# Mutating a nanobody against competence damage-inducible protein A

The target is competence damage-inducible protein A from Gammaproteobacteria, or possibly one domain of it. The site is a helical surface formed by stretches near the two ends of the chain.

Target sequence: MKTDLTAQTLQLSKTLGTLLANAGERVTFAESCTGGSLAQAVTEIPGSSGWFDLGLVTYSNAMKQSLLGVSKGLLERHGAVSESVVVAMARGALAASGATLAAATSGIAGPDGGTDQKPVGTVCFAWGAAGDLRSSTQLFNGDRGEVRVQATNYALRVLLDYLQQKYRSTTV

The binder is a 116-residue nanobody, starting from this sequence: QLQLVESGGGLVQAGGSMRLSCAASGSSSVDNMGWHRQAPGKQRELVAAILGGLIVYDDSVKGRFTISRDNTKNTVYLQMNSLKVEDTAVYYCARFDFLSDDGFYWGQGTQVTVSS

Folding the sequences together gives this model.
Amino acid sequence: MKTDLTAQTLQLSKTLGTLLANAGERVTFAESCTGGSLAQAVTEIPGSSGWFDLGLVTYSNAMKQSLLGVSKGLLERHGAVSESVVVAMARGALAASGATLAAATSGIAGPDGGTDQKPVGTVCFAWGAAGDLRSSTQLFNGDRGEVRVQATNYALRVLLDYLQQKYRSTTV
Amino acid sequence: QLQLVESGGGLVQAGGSMRLSCAASGSSSVDNMGWHRQAPGKQRELVAAILGGLIVYDDSVKGRFTISRDNTKNTVYLQMNSLKVEDTAVYYCARFDFLSDDGFYWGQGTQVTVSS
Repeated sequence: MKTDLTAQTLQLSKTLGTLLANAGERVTFAESCTGGSLAQAVTEIPGSSGWFDLGLVTYSNAMKQSLLGVSKGLLERHGAVSESVVVAMARGALAASGATLAAATSGIAGPDGGTDQKPVGTVCFAWGAAGDLRSSTQLFNGDRGEVRVQATNYALRVLLDYLQQKYRSTTV
Repeated sequence: QLQLVESGGGLVQAGGSMRLSCAASGSSSVDNMGWHRQAPGKQRELVAAILGGLIVYDDSVKGRFTISRDNTKNTVYLQMNSLKVEDTAVYYCARFDFLSDDGFYWGQGTQVTVSS
């Protein structure tokens, strides 16, 4: 059975937007390999200006440094596709936007750019609130477009999971 | 495995009320569940959900619809009051599992038709 990844993006974005609005949360993005797909996904939702103000696409190391405050040392030690760099990207986006939650993506969508240690399809993620950022590394199958949409969906899912856990043990 | 079975749909006049039920078998809780709907020619959209400790509603149904649950029956309900013709849709029960690749598990849907 084939999963319709684009239909999933829409359902995740609608669910995220409803939850953000009801909880009084605001989200920001720091994107690299997803190329603005997170910002596009959430702005498809009418009323998204109520919970989304800013997404940054920092497609070069220079822009990660100047706009998101990612240190040159982190980029030199770990490379742009690393959990430490995406955590710094998410932190920078939170500082720039004043949002309550962020997600950041950096990865190798292909067809080129992979290594033995970081093959094509490797994407690093950071998400959460300031002071409580989480990170993960995923390996996605497929072509460049399929990697990018899977990465977009993963970022939306981990934000939803984060919010779900944040509110789980309170009142219904 | 998880099975979601919706019931309670049908035909109702505008201004009327209807209660949908979703029996969830194969799950130990109904705390991550909700209702979506799909009108003819439109995309499926969230109506109401229980997500963690929050109950959330789409703006179009706030004040008219109420989601509730009964953990002893593993059942989620949608009470729909002051129904409008634009509420006509197939209503789907959903369980959310955002750690899985699919993110959502869907029931078969139940038709709600609101006549003027």

All structures and binding effects here are computed rather than measured, so they may be mistaken. Numbering runs sequentially along each chain, not by an antibody scheme. Each step mutates the parent, meaning the best design so far.

## Step 1: p.Leu51Ile, p.Ile55Thr and p.Val56Ala

Should this triple mutant be considered a gain-of-binding variant?

Result: Yes, it is predicted to gain binding, and it becomes the parent.

In the binder's CDR2 loop, Ile51 keeps leucine's contact with target Leu19 and adds Gln164. Ala56, though smaller than valine, still rests on target Thr18, Leu19 and Asn22, while position 55 only grazes Asn22 either way. Binder Leu54 also reaches target Ala23. The loop may fit more snugly, but no single mutation can take the credit.

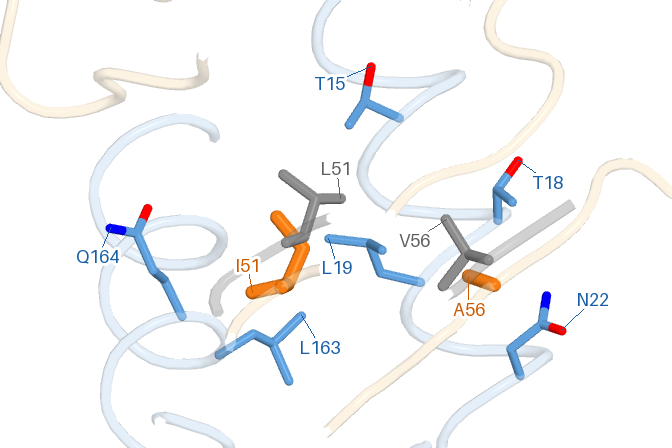
p.Val56Ala and p.Leu51Ile, with old side chains gray, new ones orange, and target residues including Thr18, Leu19, Asn22 and Gln164 blue. These views use one predicted model apiece and draw its polar contacts as dashes; some don't hold up in repeat predictions, and the text doesn't count them.

## Step 2: p.Asn32Glu and p.Tyr57Ser

Does this pair confer improved recognition of the target?

Result: Yes, modelled recognition improves, and both mutations carry forward.

In CDR1, Asn32 simply lies against target Gln164. Glu32 hydrogen-bonds to it and forms a salt bridge with target Arg168. CDR2 position 57 bonds to target Asn22 through its backbone with either side chain, so the new charge pair is the likelier explanation, though it is not tested alone. Elsewhere, binder Asp58 gains a salt bridge to target Lys14, and binder Asp101 loses its bridge to Arg157.

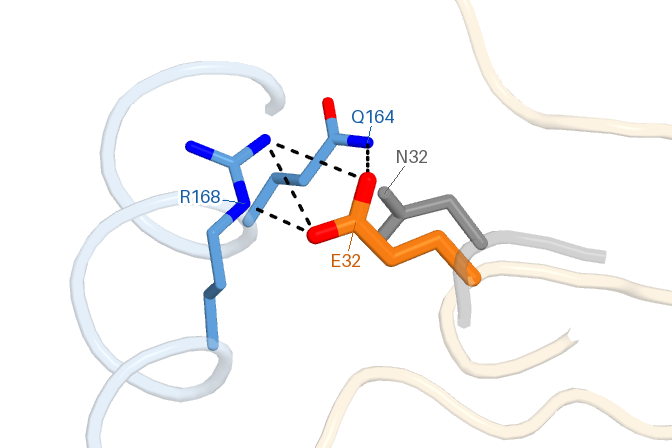
p.Asn32Glu with target Gln164 and Arg168.

## Step 3: p.Ile51Phe and p.Ser57Tyr

Is binding diminished in this variant?

Result: No, predicted binding is about the same, and the parent stays.

Phe51 keeps target Leu19 and Gln164 while trading Tyr167 for Leu163, apparently an even exchange of hydrophobic surface. Restoring binder Tyr57 preserves the backbone bond to target Asn22, though the binder's Asp58 salt bridge disappears.

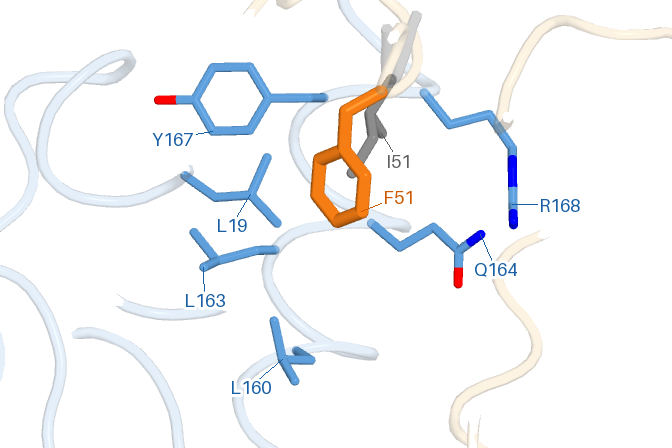
p.Ile51Phe with target Leu19, Leu163, Gln164 and Tyr167.

## Step 4: p.Leu54Val and p.Ala56Ile

Which way does affinity move with these mutations?

Result: Downward, in the prediction, so neither is kept.

Binder Leu54 spans target Asn22, Ala23 and Tyr167, but the shorter valine reaches only Tyr167. Ile56 touches target Thr18 and Leu19 as well as Asn22, where this parent's alanine sits. Lost reach at 54 or crowding at 56 may outweigh that added packing.

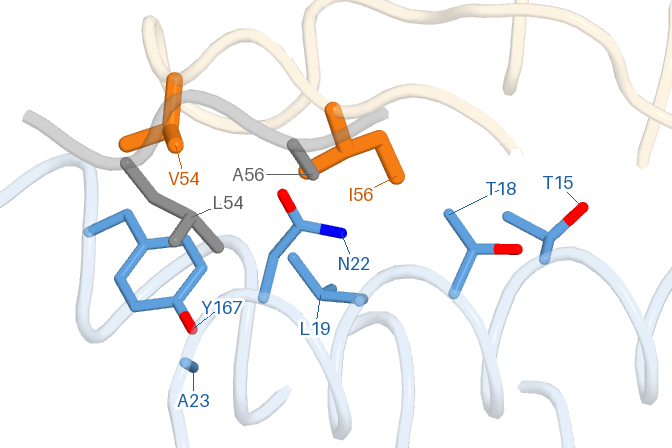
p.Leu54Val and p.Ala56Ile with target Thr18, Leu19, Asn22, Ala23 and Tyr167.

## Step 5: p.Glu32Asp, p.Gly52Arg and p.Phe98Arg

How does this variant fare compared with the parent?

Result: It is predicted to fare far worse.

In CDR3, Phe98 lies across target Thr15, Leu160, Asp161 and Gln164. Arg98 forms a salt bridge with Asp161 but gives up the rest, and a charge pair may be poor compensation for the ring's packing. Binder Asp32 keeps the bridge to target Arg168, while Arg52 brings a like charge against that same residue, another possible cost.

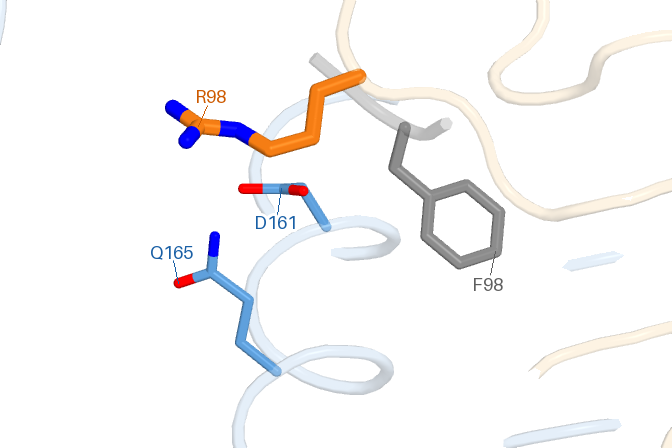
p.Phe98Arg with target Asp161 and Gln165, the old binder laid onto the new pose.

## Step 6: p.Ala49Thr, p.Phe98Leu and p.Phe104Glu

True or false: these mutations change binding very little.

Result: False; predicted binding deteriorates sharply.

In the parent, Ala49 skims target Leu19, Phe98 covers the patch around target Leu160, and Phe104 rests on target Gln11 and Thr15. The variant cannot be placed reliably, so its contacts are unknown. Removing both aromatic rings is a plausible cause.

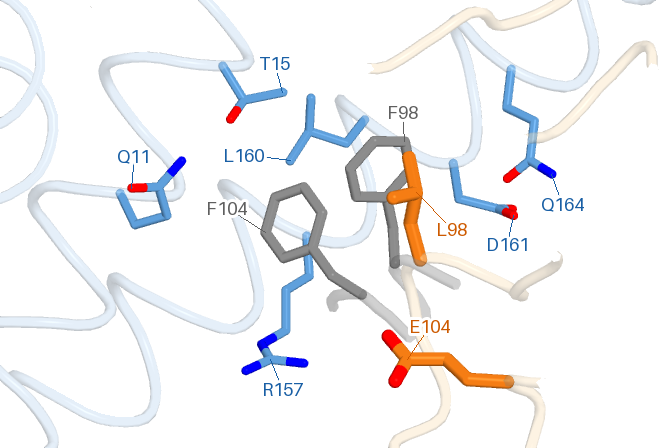
p.Phe98Leu and p.Phe104Glu with target Gln11, Thr15, Leu160 and Asp161.

## Step 7: p.Leu99Asn

Does p.Leu99Asn count as a gain-of-binding mutation?

Result: No, it brings a large predicted loss.

CDR3 Leu99 leans on target Asp161, whereas the similarly sized but polar asparagine finds no lasting partner. Its neighbour Phe98 gains target Arg157 but loses Thr15 and Gln164, suggesting that the leucine also helps seat the loop.

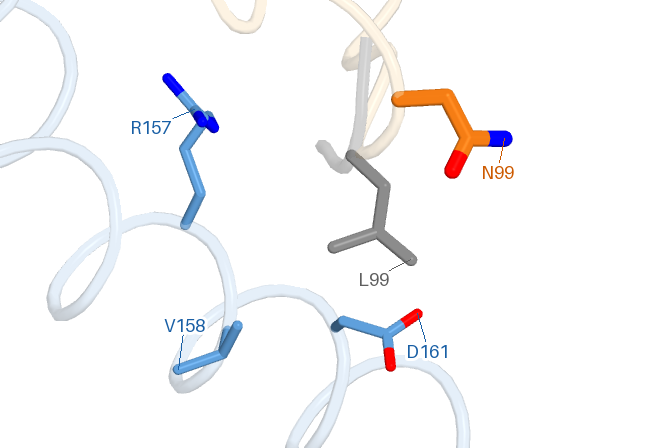
p.Leu99Asn with target Arg157, Val158 and Asp161.

## Step 8: p.Gly103Pro

Does p.Gly103Pro improve recognition of the target?

Result: Yes, computed recognition improves, making this the new parent.

CDR3 Gly103 has no stable contact, but proline's ring nestles against target Gln8, Leu12 and Arg157. Proline also restricts the backbone, which may lower the cost of ordering the loop. Other contacts shuffle: binder Leu54 and Ala56 pick up target Leu19, while binder Phe98 lets go of Gln164.

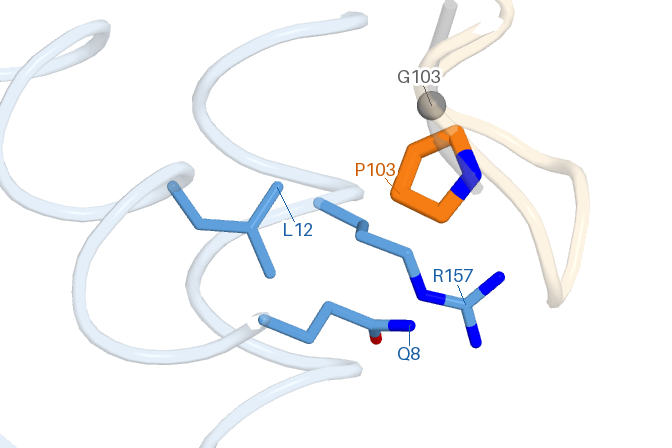
p.Gly103Pro with target Gln8, Leu12 and Arg157.

## Step 9: p.Gly53His and p.Thr55His

Is binding diminished with these two histidines?

Result: No, it is predicted to hold level, and the parent stays.

His53 keeps glycine's backbone-to-backbone hydrogen bond with target Tyr167, adding packing and a side-chain bond there. His55, like threonine, only brushes target Asn22. The contacts do not explain why the additions bring no gain.

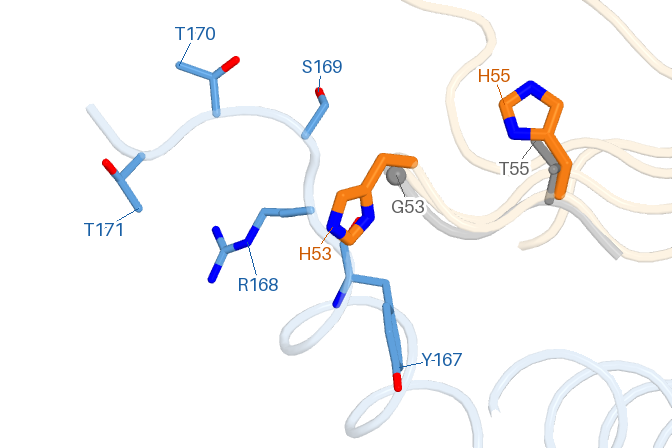
p.Gly53His and p.Thr55His with target Tyr167 through Thr171.

## Step 10: p.Thr55Asn and p.Phe98Trp

In which direction does this pair move affinity?

Result: Nowhere much; predicted affinity stays put, and so does the parent.

The larger Trp98 covers much of phenylalanine's patch, reaches target Leu12 and hydrogen-bonds to Gln164. However, binder Pro103 loses target Leu12, and binder Asp101 loses the Arg157 salt bridge it has in this parent. Gains and losses may cancel. Binder position 55 remains peripheral.

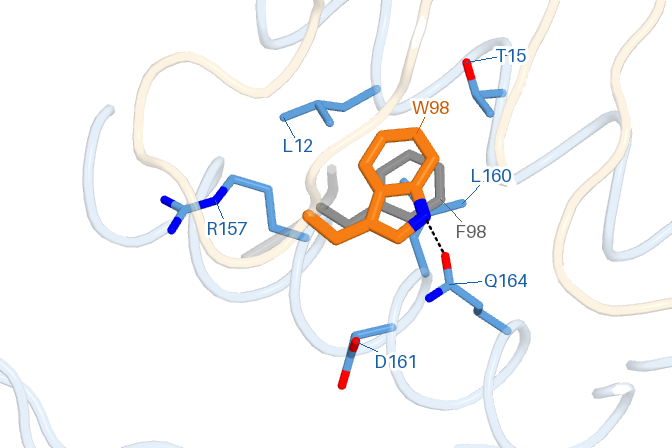
p.Phe98Trp with target Leu12, Thr15, Arg157, Leu160, Asp161 and Gln164.

## Step 11: p.Phe104Asn

How does p.Phe104Asn fare against the parent?

Result: Far worse, by prediction.

CDR3 Phe104 sits against target Gln11 and Leu12, while asparagine holds on to neither. Binder Ala56 also slips off target Thr18 and Leu19. This lone mutation suggests that the patch needs a broad nonpolar surface, which a small amide cannot supply.

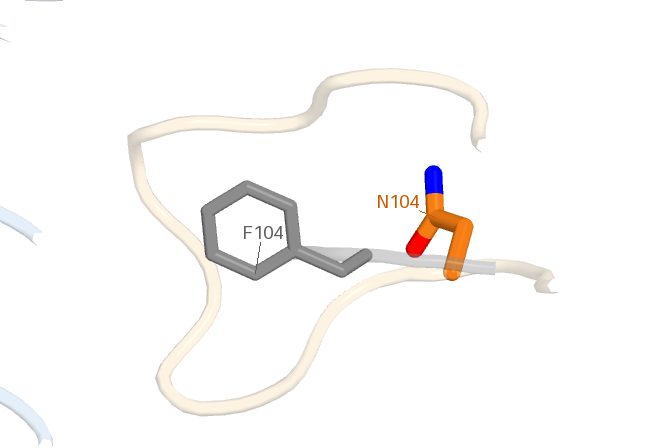
p.Phe104Asn, the old binder laid onto the new pose, with no target residue near enough to draw.

## Step 12: p.Ala56Tyr and p.Phe96Asn

True or false: this pair makes little difference to binding.

Result: False; modelled binding deteriorates greatly.

Ala56 fits against target Thr18, Leu19 and Asn22, whereas bulky Tyr56 meets Thr15 and Thr18. In CDR3, Asn96 loses phenylalanine's faint touch on target Thr15. The nanobody shifts, and its framework residues Arg44 and Leu46 lose contacts. Crowding at 56 or lost loop support at 96 could be responsible.

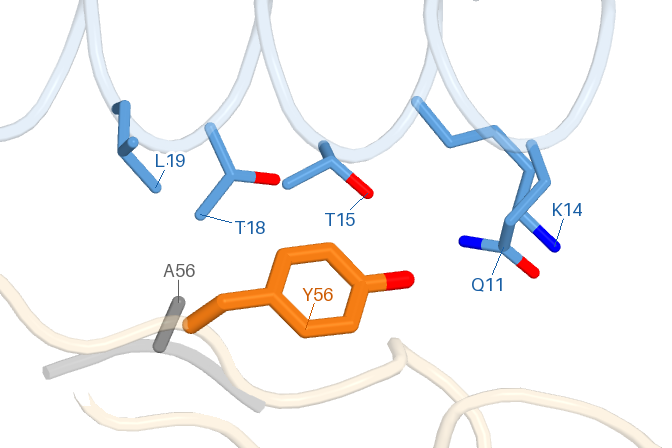
p.Ala56Tyr with target Thr15, Thr18 and Leu19, the old binder laid onto the new pose.

## Step 13: p.Glu32Thr, p.Gly53Ala and p.Phe98Trp

Should this combination be called a gain-of-binding variant?

Result: No, the predicted effect is neutral, and it is not kept.

Thr32 still touches target Gln164 but cannot form the Arg168 salt bridge. Ala53 preserves the backbone bond to target Tyr167. Trp98 again adds target Leu12 and Gln164, while binder Leu99 loses its hold on Arg157 and Asp161. The larger ring may offset these losses.

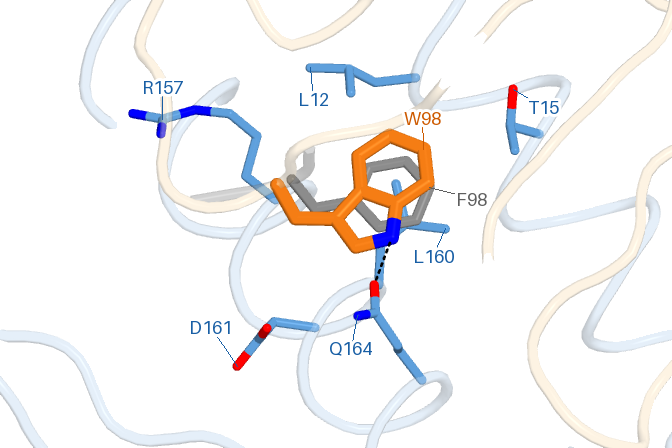
p.Phe98Trp with target Leu12, Arg157, Leu160, Asp161 and Gln164.

## Step 14: p.Phe98Glu, p.Leu99Ser and p.Ser100Glu

Do these CDR3 mutations confer improved recognition?

Result: No, predicted recognition is much worse.

The parent's segment packs around target Leu160 and Asp161 and bonds to Arg157 through its backbone. No trustworthy bound arrangement emerges for the variant. Stripping away hydrophobic side chains while adding negative charge near target Asp161 is a likely problem.

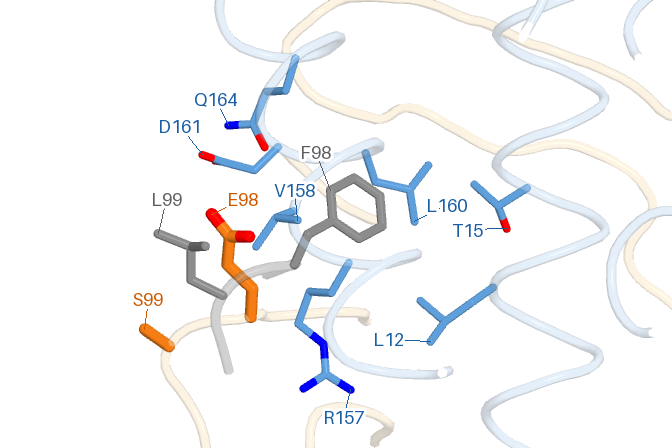
p.Phe98Glu and p.Leu99Ser with target Thr15, Arg157, Leu160 and Asp161.

## Step 15: p.Leu99Asn and p.Pro103Leu

Is binding diminished in this double mutant?

Result: Yes, it is expected to be greatly diminished.

Asn99 again loses leucine's grip on the target. Leu103 touches target Gln11 and Leu12 but gives up proline's contacts with Gln8 and Arg157. Since p.Leu99Asn alone is very costly in step 7, the share due to position 103 is unclear.

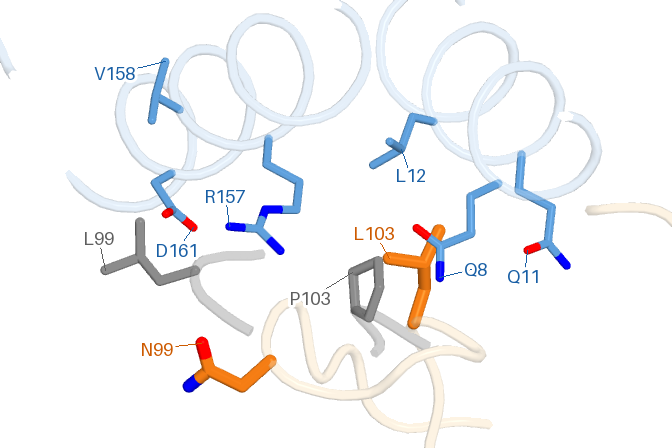
p.Pro103Leu and p.Leu99Asn with target Gln8, Gln11, Leu12, Arg157 and Asp161.

## Step 16: p.Glu32Thr, p.Ile51Tyr and p.Phe104Ser

Where does affinity go with these mutations?

Result: Steeply downward, according to the prediction.

The modelled complex is too uncertain to read. At stake are Glu32's bridge to target Arg168, Ile51's packing around target Leu19, and Phe104's cover of target Gln11 and Leu12. Step 11 makes the lost ring at 104 the leading suspect, though the others may contribute.

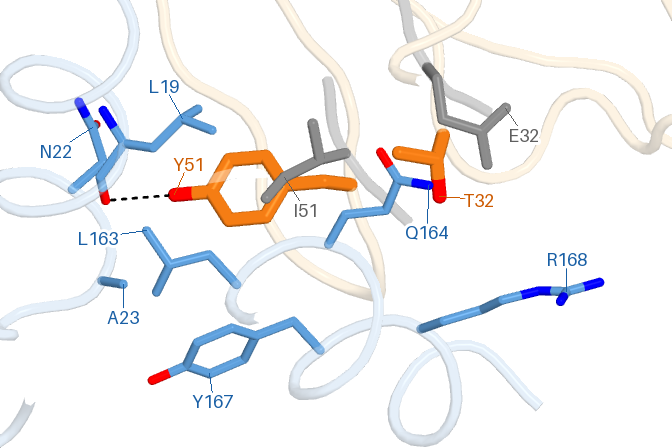
p.Ile51Tyr and p.Glu32Thr with target Leu19, Leu163, Gln164 and Arg168.

## Step 17: p.Gly53Asn

How does p.Gly53Asn fare next to the parent?

Result: About equally in predicted binding, so the parent stays.

Asn53 makes the same backbone bond to target Tyr167 as glycine, histidine and alanine do. A main-chain interaction probably explains this position's tolerance.

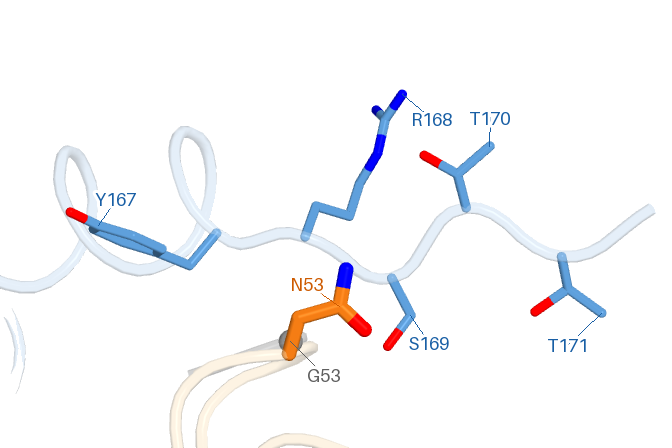
p.Gly53Asn with target Tyr167 through Thr171.

## The resulting nanobody

The best design comes from step 8 and carries p.Asn32Glu, p.Leu51Ile, p.Ile55Thr, p.Val56Ala, p.Tyr57Ser and p.Gly103Pro. It is predicted to bind far better than the starting nanobody, with a confidently modelled interface.

Final sequence: QLQLVESGGGLVQAGGSMRLSCAASGSSSVDEMGWHRQAPGKQRELVAAIIGGLTASDDSVKGRFTISRDNTKNTVYLQMNSLKVEDTAVYYCARFDFLSDDPFYWGQGTQVTVSS

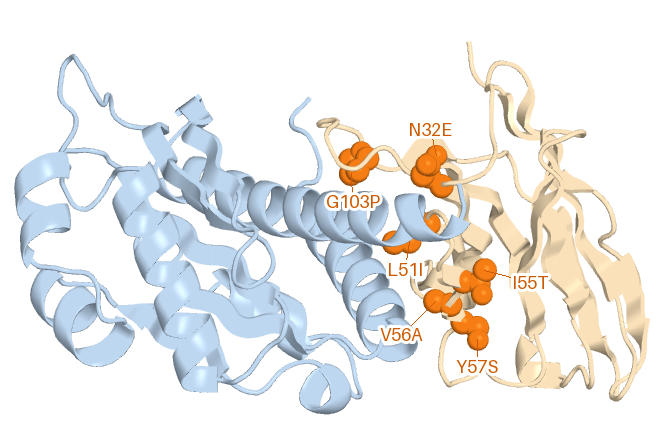
The whole final complex, with the target pale blue, the binder pale orange and side chains that differ from the start as orange spheres.

## What this target wants from a binder

The predictions favor a CDR3 that lays nonpolar side chains across the helices. Single mutations give the clearest support for Leu99 against target Asp161, Pro103 against target Gln8, Leu12 and Arg157, and Phe104 against target Gln11 and Leu12. Combined mutations also point to an aromatic residue, phenylalanine or tryptophan, at binder position 98 over target Thr15 and Leu160.

Around that core, the evidence comes from grouped mutations. The favored binder has a hydrophobic residue at 51, leucine at 54, a small residue at 56 and glutamate at 32 facing target Arg168, although that salt bridge appears dispensable alongside Trp98. Binder positions 53 and 57 bond through the backbone and 55 hardly touches the target, so they appear to allow more choice.

The predictions argue against small polar or charged replacements at binder positions 98, 99 and 104, even where a salt bridge is on offer, and more tentatively against added bulk at 56.